Fitting an antibody Fv to the C-terminal domain of a bacterial AMP-binding enzyme

This site asks a binder to handle two kinds of chemistry at once. A short helix presents a methionine among acidic, basic and hydroxyl side chains, while the neighbouring strands expose hydrophobic residues bordered by charges. Covering the nonpolar surface means also dealing with polar groups that are costly to bury without a partner. The target is a bacterial AMP-binding enzyme C-terminal domain-containing protein, possibly just one domain of it. All structures and outcomes here are computed, and none has been confirmed by experiment.

Target sequence: MQLQVVEHQEPEISRTRDYLQTIHGVLNADVWTSGDKILARVEVNDWSILSDTDLRMACKKKLGAKLTPSLIMIERIIGERQRSAA

Starting Fv: VH: QVQLQQSAAELARPGASVKMSCKASGYTFASKTIHWVKQRPGQGLEWIGYIYPKSDSAEYNQNFKDKTTLTADKSSSTAYMQLNSLTSEDSAVYYCARGGQGGSLDYWGQGTLVTVSA VL: DIVLTQSPASLAVSLGQRATISCRASESVSYERNKFLNWFQQTPGQPPKLLIYGASNLHSGVPARFSGSGSGTDFSLNIHPMEEDDTAMYFCQQGFLDIYTFGGGTKLEIK

Computed backbone of the complex, before any changes:
Amino acid sequence: MQLQVVEHQEPEISRTRDYLQTIHGVLNADVWTSGDKILARVEVNDWSILSDTDLRMACKKKLGAKLTPSLIMIERIIGERQRSAA
Amino acid sequence: QVQLQQSAAELARPGASVKMSCKASGYTFASKTIHWVKQRPGQGLEWIGYIYPKSDSAEYNQNFKDKTTLTADKSSSTAYMQLNSLTSEDSAVYYCARGGQGGSLDYWGQGTLVTVSA
Amino acid sequence: DIVLTQSPASLAVSLGQRATISCRASESVSYERNKFLNWFQQTPGQPPKLLIYGASNLHSGVPARFSGSGSGTDFSLNIHPMEEDDTAMYFCQQGFLDIYTFGGGTKLEIK
């Protein structure tokens, strides 16, 4: 008997990356694991007041503790954010 | 200036609960974590946990998870810690401290002494 | 949890000389250029006071005779020149990966 692998199961941490990228002021997010911990690197607009604690708590609320990064490194990007074509 | 003002000393009996406060001023209370730290007489420092008032979320040292409850009231800029089921091992000074850069604790309250006596 | 081991447990230093306190972490508390190792001073009857954050950055109002160094697992606090007011307990602390622990402390006094 073959156990069926759920072929549509996404890596859990891709949900964290995708969510972080929806947050106003976030330009990009990279998320990875180190051991059993989740780490993230988040690029934000230079006008953003987002802190690493803001982002961690947003993840915890939206995704739960298991998908919340233990460390978020924030980079502030000088310059205009990329705009969508109107 | 950043200040954390803690409530007065507590004298309690074993098995009781106490709730202490940490009133913040001089910064935007909701924007920073408030940590709690235990120090027994003549001993080192133990991290209990923190509350993030903006999201009302707390994180705990596992050794204190069943002992403590951390809360905050944004309207009064005050963080609270409740200690339950007190024993003599809970007799200590309890500090609140604000989370800072590098995972540090940059400003501290004056401490609240809890004495548990039979 | 990350265990911080301070040495020595007690240190006596003459006025004007250099005091050096070591802190060793059981696991690295650095990631890229970020260092999550901090130093505190505590005089009797007072709360701890932050001296150094991020291994080497002076906290506001802290005299320049305090300095910190190190990375990974090995860190040092230096006090030079030693002054009367520096008699105190000193603690290292780490906050890496949202977990917080303290070293056992070092008692520093005038020789």

Numbering runs sequentially along each chain and follows no antibody scheme. At the start, heavy-chain CDR-H2 lies against the target helix around Met57, and light-chain CDR-L1 covers the strands around target Leu71. Each round mutates the parent, meaning the best design so far.

The first round is light-chain I99T, in CDR-L3, where the isoleucine only grazes target Lys37. The predicted effect on binding, judged against the parent, is an improvement. Thr99 makes no consistent contact with the target, so the contacts do not explain the gain. The mutation is carried forward.

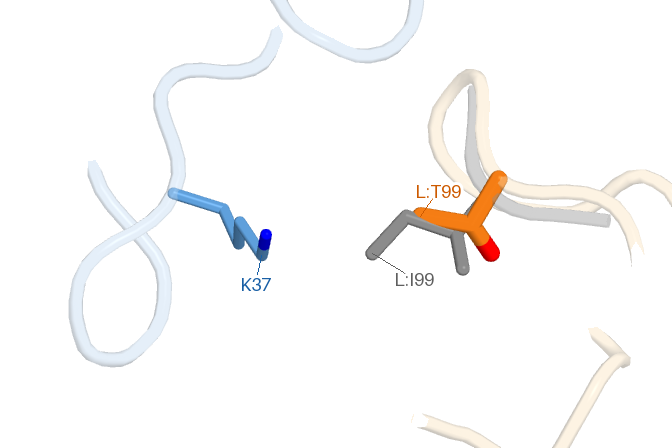
Light-chain I99T near target Lys37, with the old side chain in gray, the new one in orange and the target in blue. Each close-up shows one of several predicted models, with close polar atoms joined by dashes; the text counts only contacts that most of the models share.

Round 2 is heavy-chain Y50F. This CDR-H2 tyrosine hydrogen-bonds to target Arg56 and rests against Met57. Once the mutation is made, the modelled interaction is severely undermined, and no reliable pose emerges. Phenylalanine keeps the ring and lacks only the hydroxyl, which suggests that the bond to Arg56 matters. Tyr50 stays.

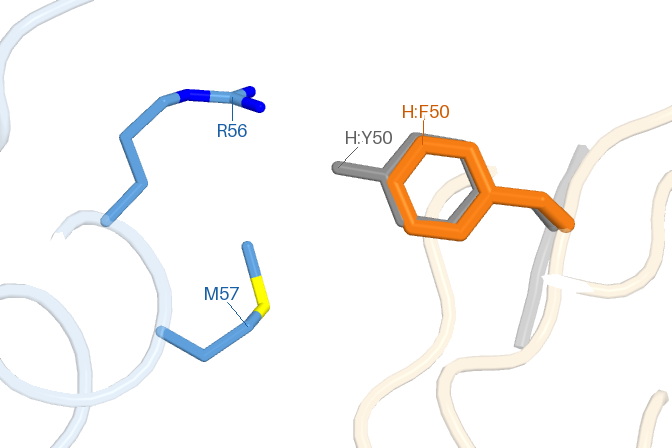
Heavy-chain Y50F beside target Arg56 and Met57.

Round 3, light-chain Y31N, changes a CDR-L1 tyrosine that lies across target Trp32, Leu39, Leu71 and Met73 and hydrogen-bonds to that tryptophan. The variant is expected to fall far short of the parent in binding. It cannot be placed with confidence, but asparagine is probably too small and polar to cover this hydrophobic patch. The parent stands.

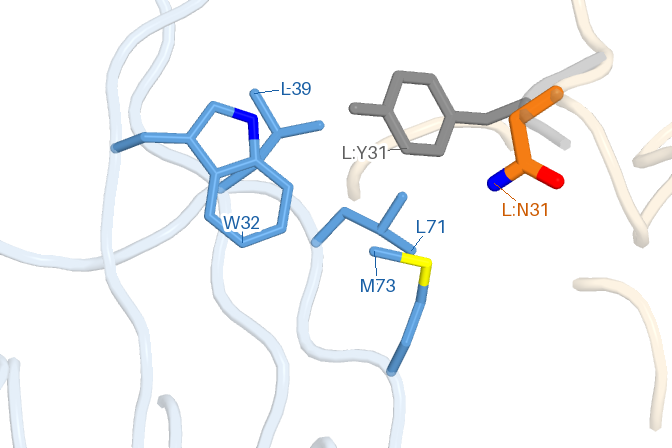
Light-chain Y31N laid onto the parent's pose, with target Trp32, Leu39, Leu71 and Met73.

Round 4 is heavy-chain T33D, at a CDR-H1 threonine that just brushes target Thr53. For this variant, the predicted strength of binding shrinks sharply, and its position on the target is uncertain. A carboxylate may be unwelcome near a stretch of target helix that already carries Asp52 and Asp54. The threonine is kept.

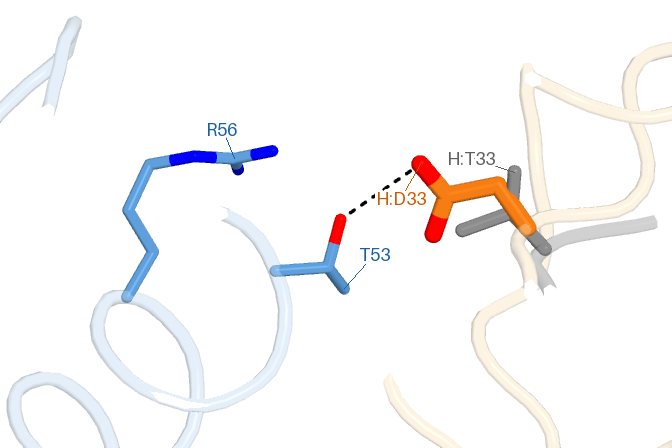
Heavy-chain T33D with target Thr53 and Arg56.

Round 5, light-chain D98G, replaces the CDR-L3 aspartate that forms a salt bridge with target Arg56. The computed call on binding is strongly unfavorable, with no dependable pose. Glycine removes the charge and may also loosen the loop. Together with heavy-chain Y50F, this suggests that target Arg56 needs its polar partners. Asp98 stays.

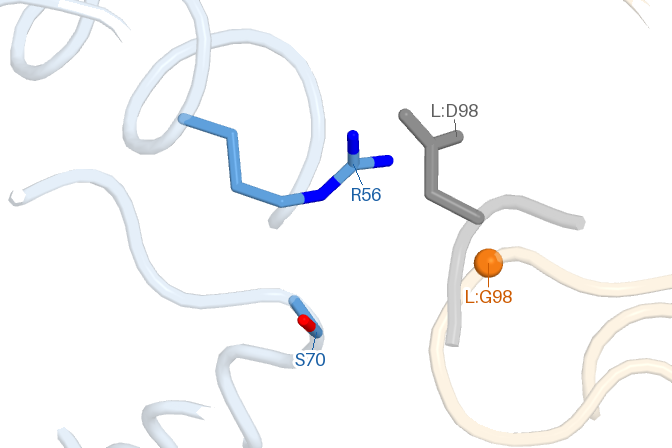
Light-chain D98G with target Arg56 and Ser70.

Round 6 is heavy-chain K32I, at a CDR-H1 lysine with no lasting hold on the target. Relative to the parent, the predicted effect on binding is an improvement. Ile32 settles against target Ile49, Leu50 and Asp54, and the pose shifts. Heavy-chain Tyr27 now reaches target Ile49, and heavy-chain Thr33 presses against target Thr53 and hydrogen-bonds to it. In exchange, heavy-chain Tyr52 gives up target Thr53 and Asp54, including its hydrogen bond to the latter. A branched hydrocarbon plausibly suits the nonpolar target loop better than lysine does, although the gain may come from the whole rearrangement. This variant becomes the parent.

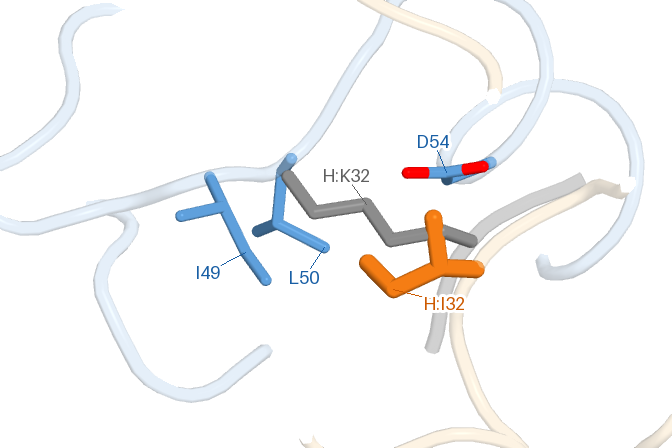
Heavy-chain K32I with target Ile49, Leu50 and Asp54, the old binder laid onto the new pose.

Round 7 is heavy-chain S57D, where the CDR-H2 serine skims target Met57. With the mutation made, the predicted interaction is preserved at about the parent's level. Asp57 contacts target Met57 and Lys60 and forms a salt bridge with the lysine. Among other adjustments, heavy-chain Thr33 loses its hydrogen bond to target Thr53, and heavy-chain Glu59 leaves target Met57. The gains and losses may cancel, and the mutation is not kept.

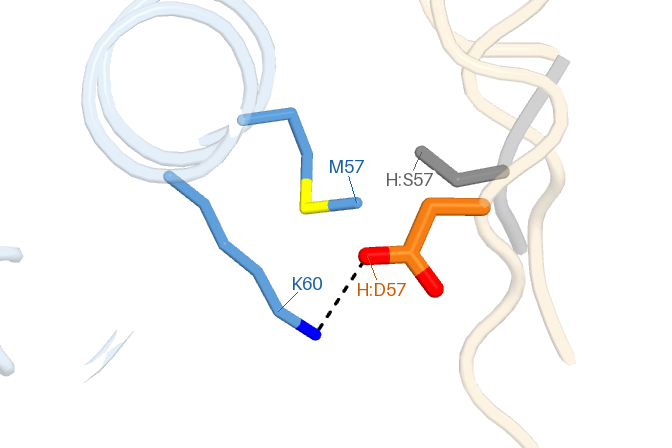
Heavy-chain S57D beside target Met57 and Lys60.

Round 8, light-chain Y100R, alters a CDR-L3 tyrosine in marginal contact with target Thr53. The variant is expected to roughly equal the parent in binding. Arg100 hydrogen-bonds to Thr53 while heavy-chain Thr33 stops doing so, which looks like an exchange of partners with little net benefit. The parent is unchanged.

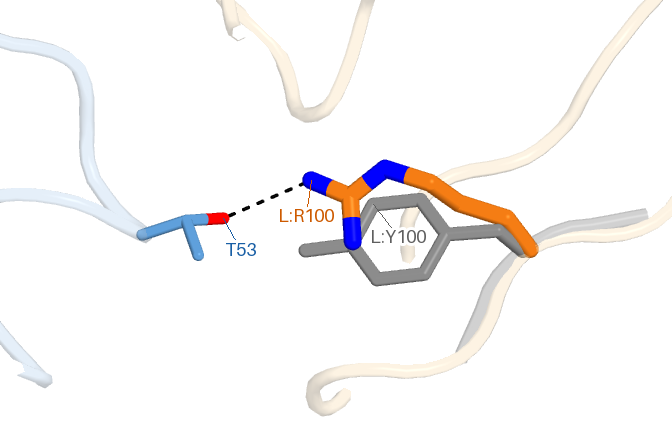
Light-chain Y100R next to target Thr53.

Round 9 is heavy-chain T33H. In the current pose, the threonine sits against target Thr53, hydrogen-bonds to Thr53 and Asp54, and also bonds to Asp54 through the backbone. Modelled binding strength drops steeply, and the variant has no trustworthy pose. An imidazole can form hydrogen bonds, but probably not within the space and geometry of a small hydroxyl side chain. The mutation is discarded.

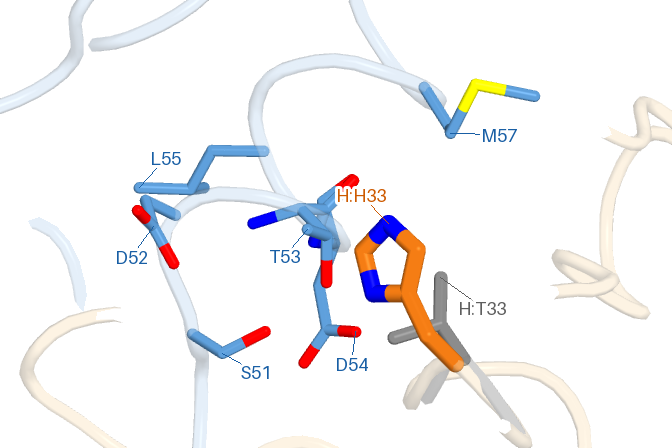
Heavy-chain T33H laid onto the parent's pose, with target Ser51 through Leu55 and Met57.

Round 10 is light-chain Y31I. The tyrosine still covers target Trp32, Leu39, Leu71 and Met73, though now without its hydrogen bond. The predicted verdict on binding is strongly unfavorable. Ile31 holds on to Leu71 and Met73 but loses Trp32 and Leu39, and contacts elsewhere reshuffle. With both asparagine and isoleucine faring badly, the likely requirement is a ring broad enough to span the patch, which hydrophobicity alone does not supply. Tyr31 stays.

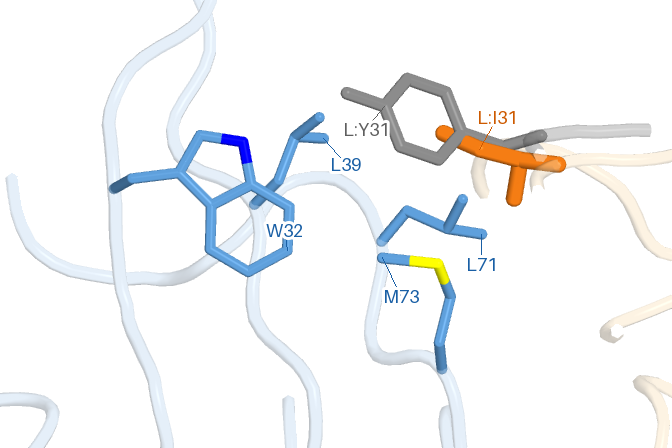
Light-chain Y31I with target Trp32, Leu39, Leu71 and Met73.

Round 11, heavy-chain Y52R, replaces a CDR-H2 ring that leans on target Met57 and Ala58. Judged against the parent, the computed effect on binding is a large reduction. No convincing pose is available to inspect, but a flexible cation seems a poor substitute on this nonpolar spot, especially with target Lys60 and Lys61 nearby. The tyrosine is retained.

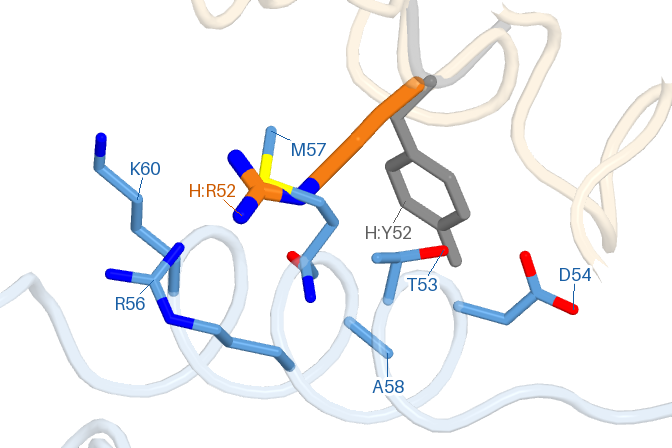
Heavy-chain Y52R laid onto the parent's pose, with target Thr53, Asp54, Arg56, Met57, Ala58 and Lys60.

Round 12 is light-chain G95Y, at a CDR-L3 glycine that scarcely reaches target Asp52. Once tyrosine is in place, the modelled interaction remains much as in the parent. Tyr95 lies against Asp52, so there appears to be room for it, but a ring beside a carboxylate probably earns little. The parent keeps its glycine.

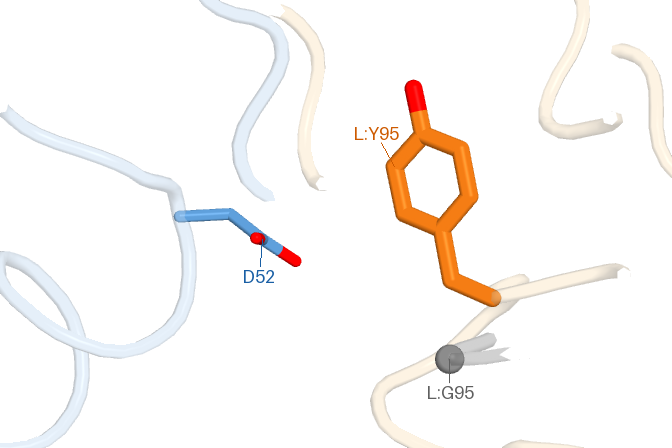
Light-chain G95Y beside target Asp52.

Round 13 is heavy-chain T33Y, again replacing the threonine that hydrogen-bonds to target Thr53 and Asp54. The variant is expected to bind far less well than the parent, and its placement is unresolved. Aspartate, histidine and tyrosine have now all done poorly, so charge alone cannot be the explanation. The position seems to need threonine's compact shape and neutral hydroxyl, and Thr33 remains.

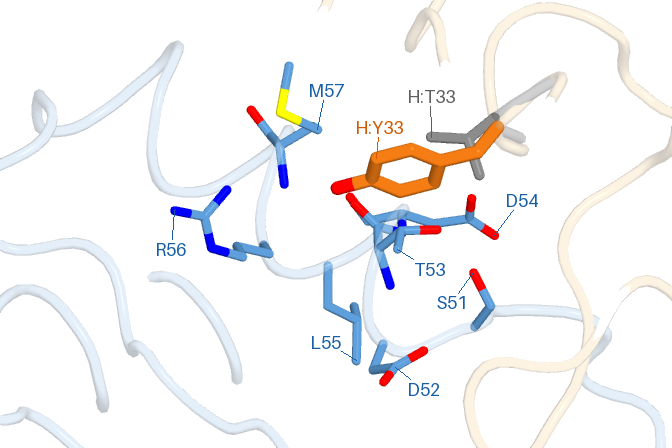
Heavy-chain T33Y laid onto the parent's pose, with target Ser51 through Met57.

Round 14 is light-chain N34F, where the CDR-L1 asparagine touches target Met73. For this variant, the predicted strength of binding grows. Phe34 keeps Met73 and extends to target Arg41. Elsewhere, heavy-chain Lys54 meets target Lys61, and heavy-chain Gln101 contacts target Ile74 and hydrogen-bonds to its backbone. Aromatic faces pair well with both methionine sulfur and arginine's guanidinium group, which may account for the gain along with those added contacts. The mutation joins the parent.

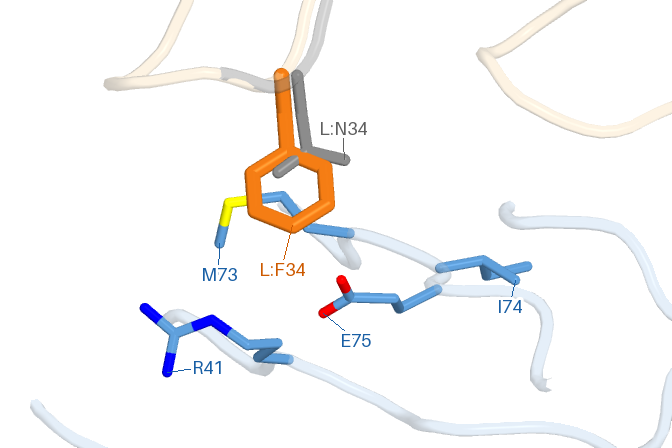
Light-chain N34F with target Arg41, Met73, Ile74 and Glu75.

Round 15, heavy-chain G102W, changes a CDR-H3 glycine that makes a backbone hydrogen bond to target Asp52. The computed call on binding is neutral. Trp102 keeps that bond, and its indole finds no steady contact of its own. Heavy-chain Ile32 loses target Leu50, and heavy-chain Gln101 loses its bond to target Ile74. The backbone apparently does the work at this position, and glycine is kept.

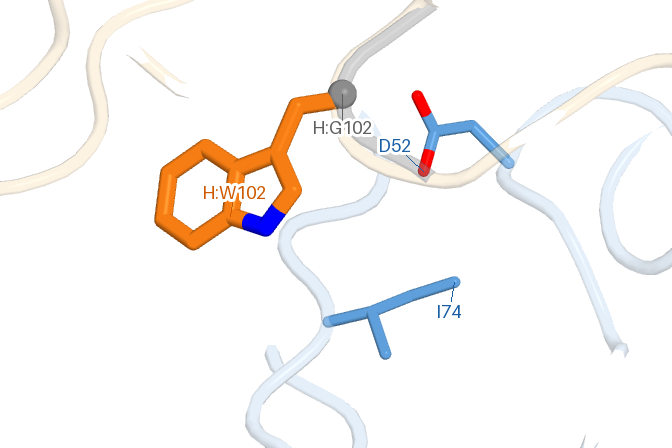
Heavy-chain G102W with target Asp52 and Ile74.

Round 16 is light-chain F34I, at the ring that lies against target Arg41 and Met73. The predicted effect on binding is a large reduction from the parent. Ile34 reaches only Met73. Heavy-chain Tyr50 also loses its hydrogen bond to target Arg56, and heavy-chain Gln101 trades target Ile74 for the backbone of Leu50. Neither asparagine nor isoleucine engages Arg41, so phenylalanine's advantage likely lies in its reach and flat face. Phe34 stays.

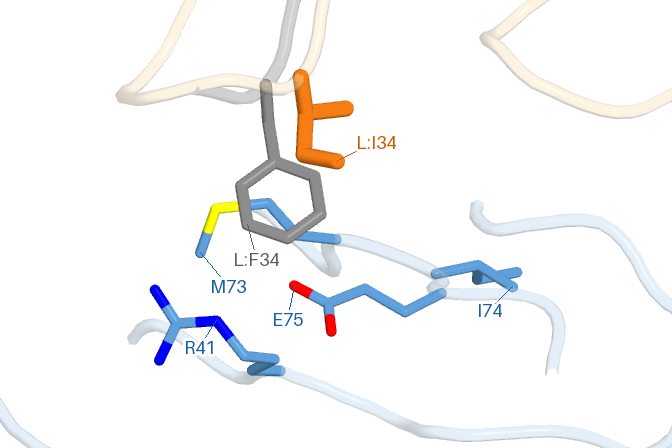
Light-chain F34I with target Arg41, Met73, Ile74 and Glu75.

Round 17 is light-chain Y100F, at the tyrosine on the fringe of target Thr53. The variant is expected to bind about as well as the parent. Phe100 sits against Thr53 with no evident benefit and is not adopted. Since tyrosine, arginine and phenylalanine perform alike, this side chain probably contributes little.

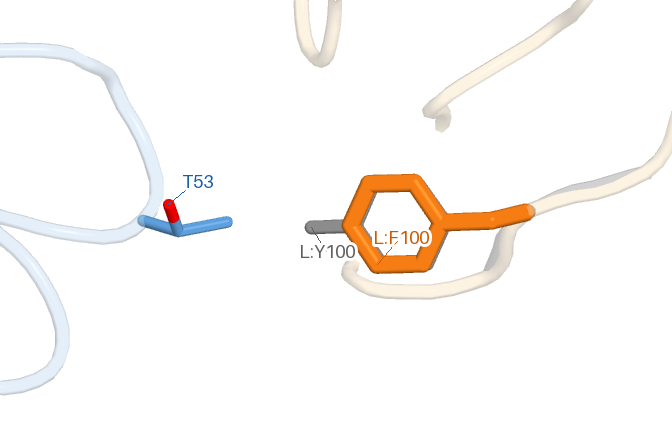
Light-chain Y100F next to target Thr53.

The best design overall combines heavy-chain K32I with light-chain N34F/I99T. It has a confidently modelled interface and is predicted to bind far better than the starting Fv.

Final Fv: VH: QVQLQQSAAELARPGASVKMSCKASGYTFASITIHWVKQRPGQGLEWIGYIYPKSDSAEYNQNFKDKTTLTADKSSSTAYMQLNSLTSEDSAVYYCARGGQGGSLDYWGQGTLVTVSA VL: DIVLTQSPASLAVSLGQRATISCRASESVSYERFKFLNWFQQTPGQPPKLLIYGASNLHSGVPARFSGSGSGTDFSLNIHPMEEDDTAMYFCQQGFLDTYTFGGGTKLEIK

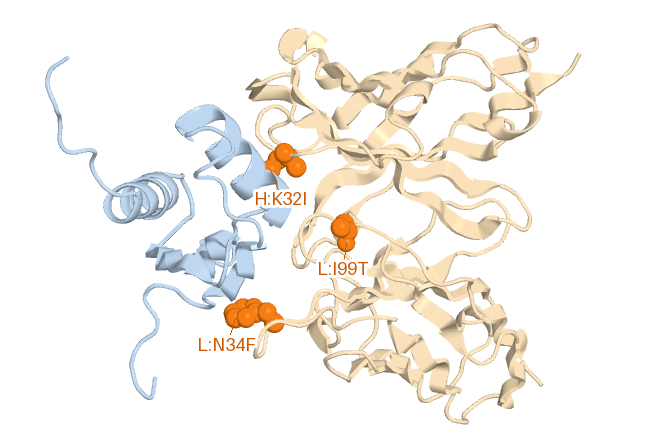
The whole final complex, with the target in pale blue, the binder in pale orange and the side chains that differ from the start as orange spheres.

Over the target's strands, the predictions favor aromatic side chains. Light-chain Tyr31 spans target Trp32, Leu39, Leu71 and Met73, and light-chain Phe34 covers target Arg41 and Met73. Isoleucine is a poor replacement at either position. It does suit heavy-chain position 32, against the target loop at Ile49 and Leu50. Threonine is preferred to isoleucine at light-chain position 99, for reasons the contacts do not reveal.

Along the helix, the predictions favor closely matched polar groups: heavy-chain Thr33 for target Thr53 and Asp54, and both the heavy-chain Tyr50 hydroxyl and the light-chain Asp98 carboxylate for target Arg56. Heavy-chain Tyr52 supplies a ring over target Met57 and Ala58. The changes to avoid are adding bulk or negative charge at heavy-chain position 33, putting arginine at heavy-chain position 52, and removing either partner of target Arg56. The substitutions tried at heavy-chain positions 57 and 102 and light-chain positions 95 and 100 are tolerated but bring no predicted gain, even when they add a salt bridge or hydrogen bond.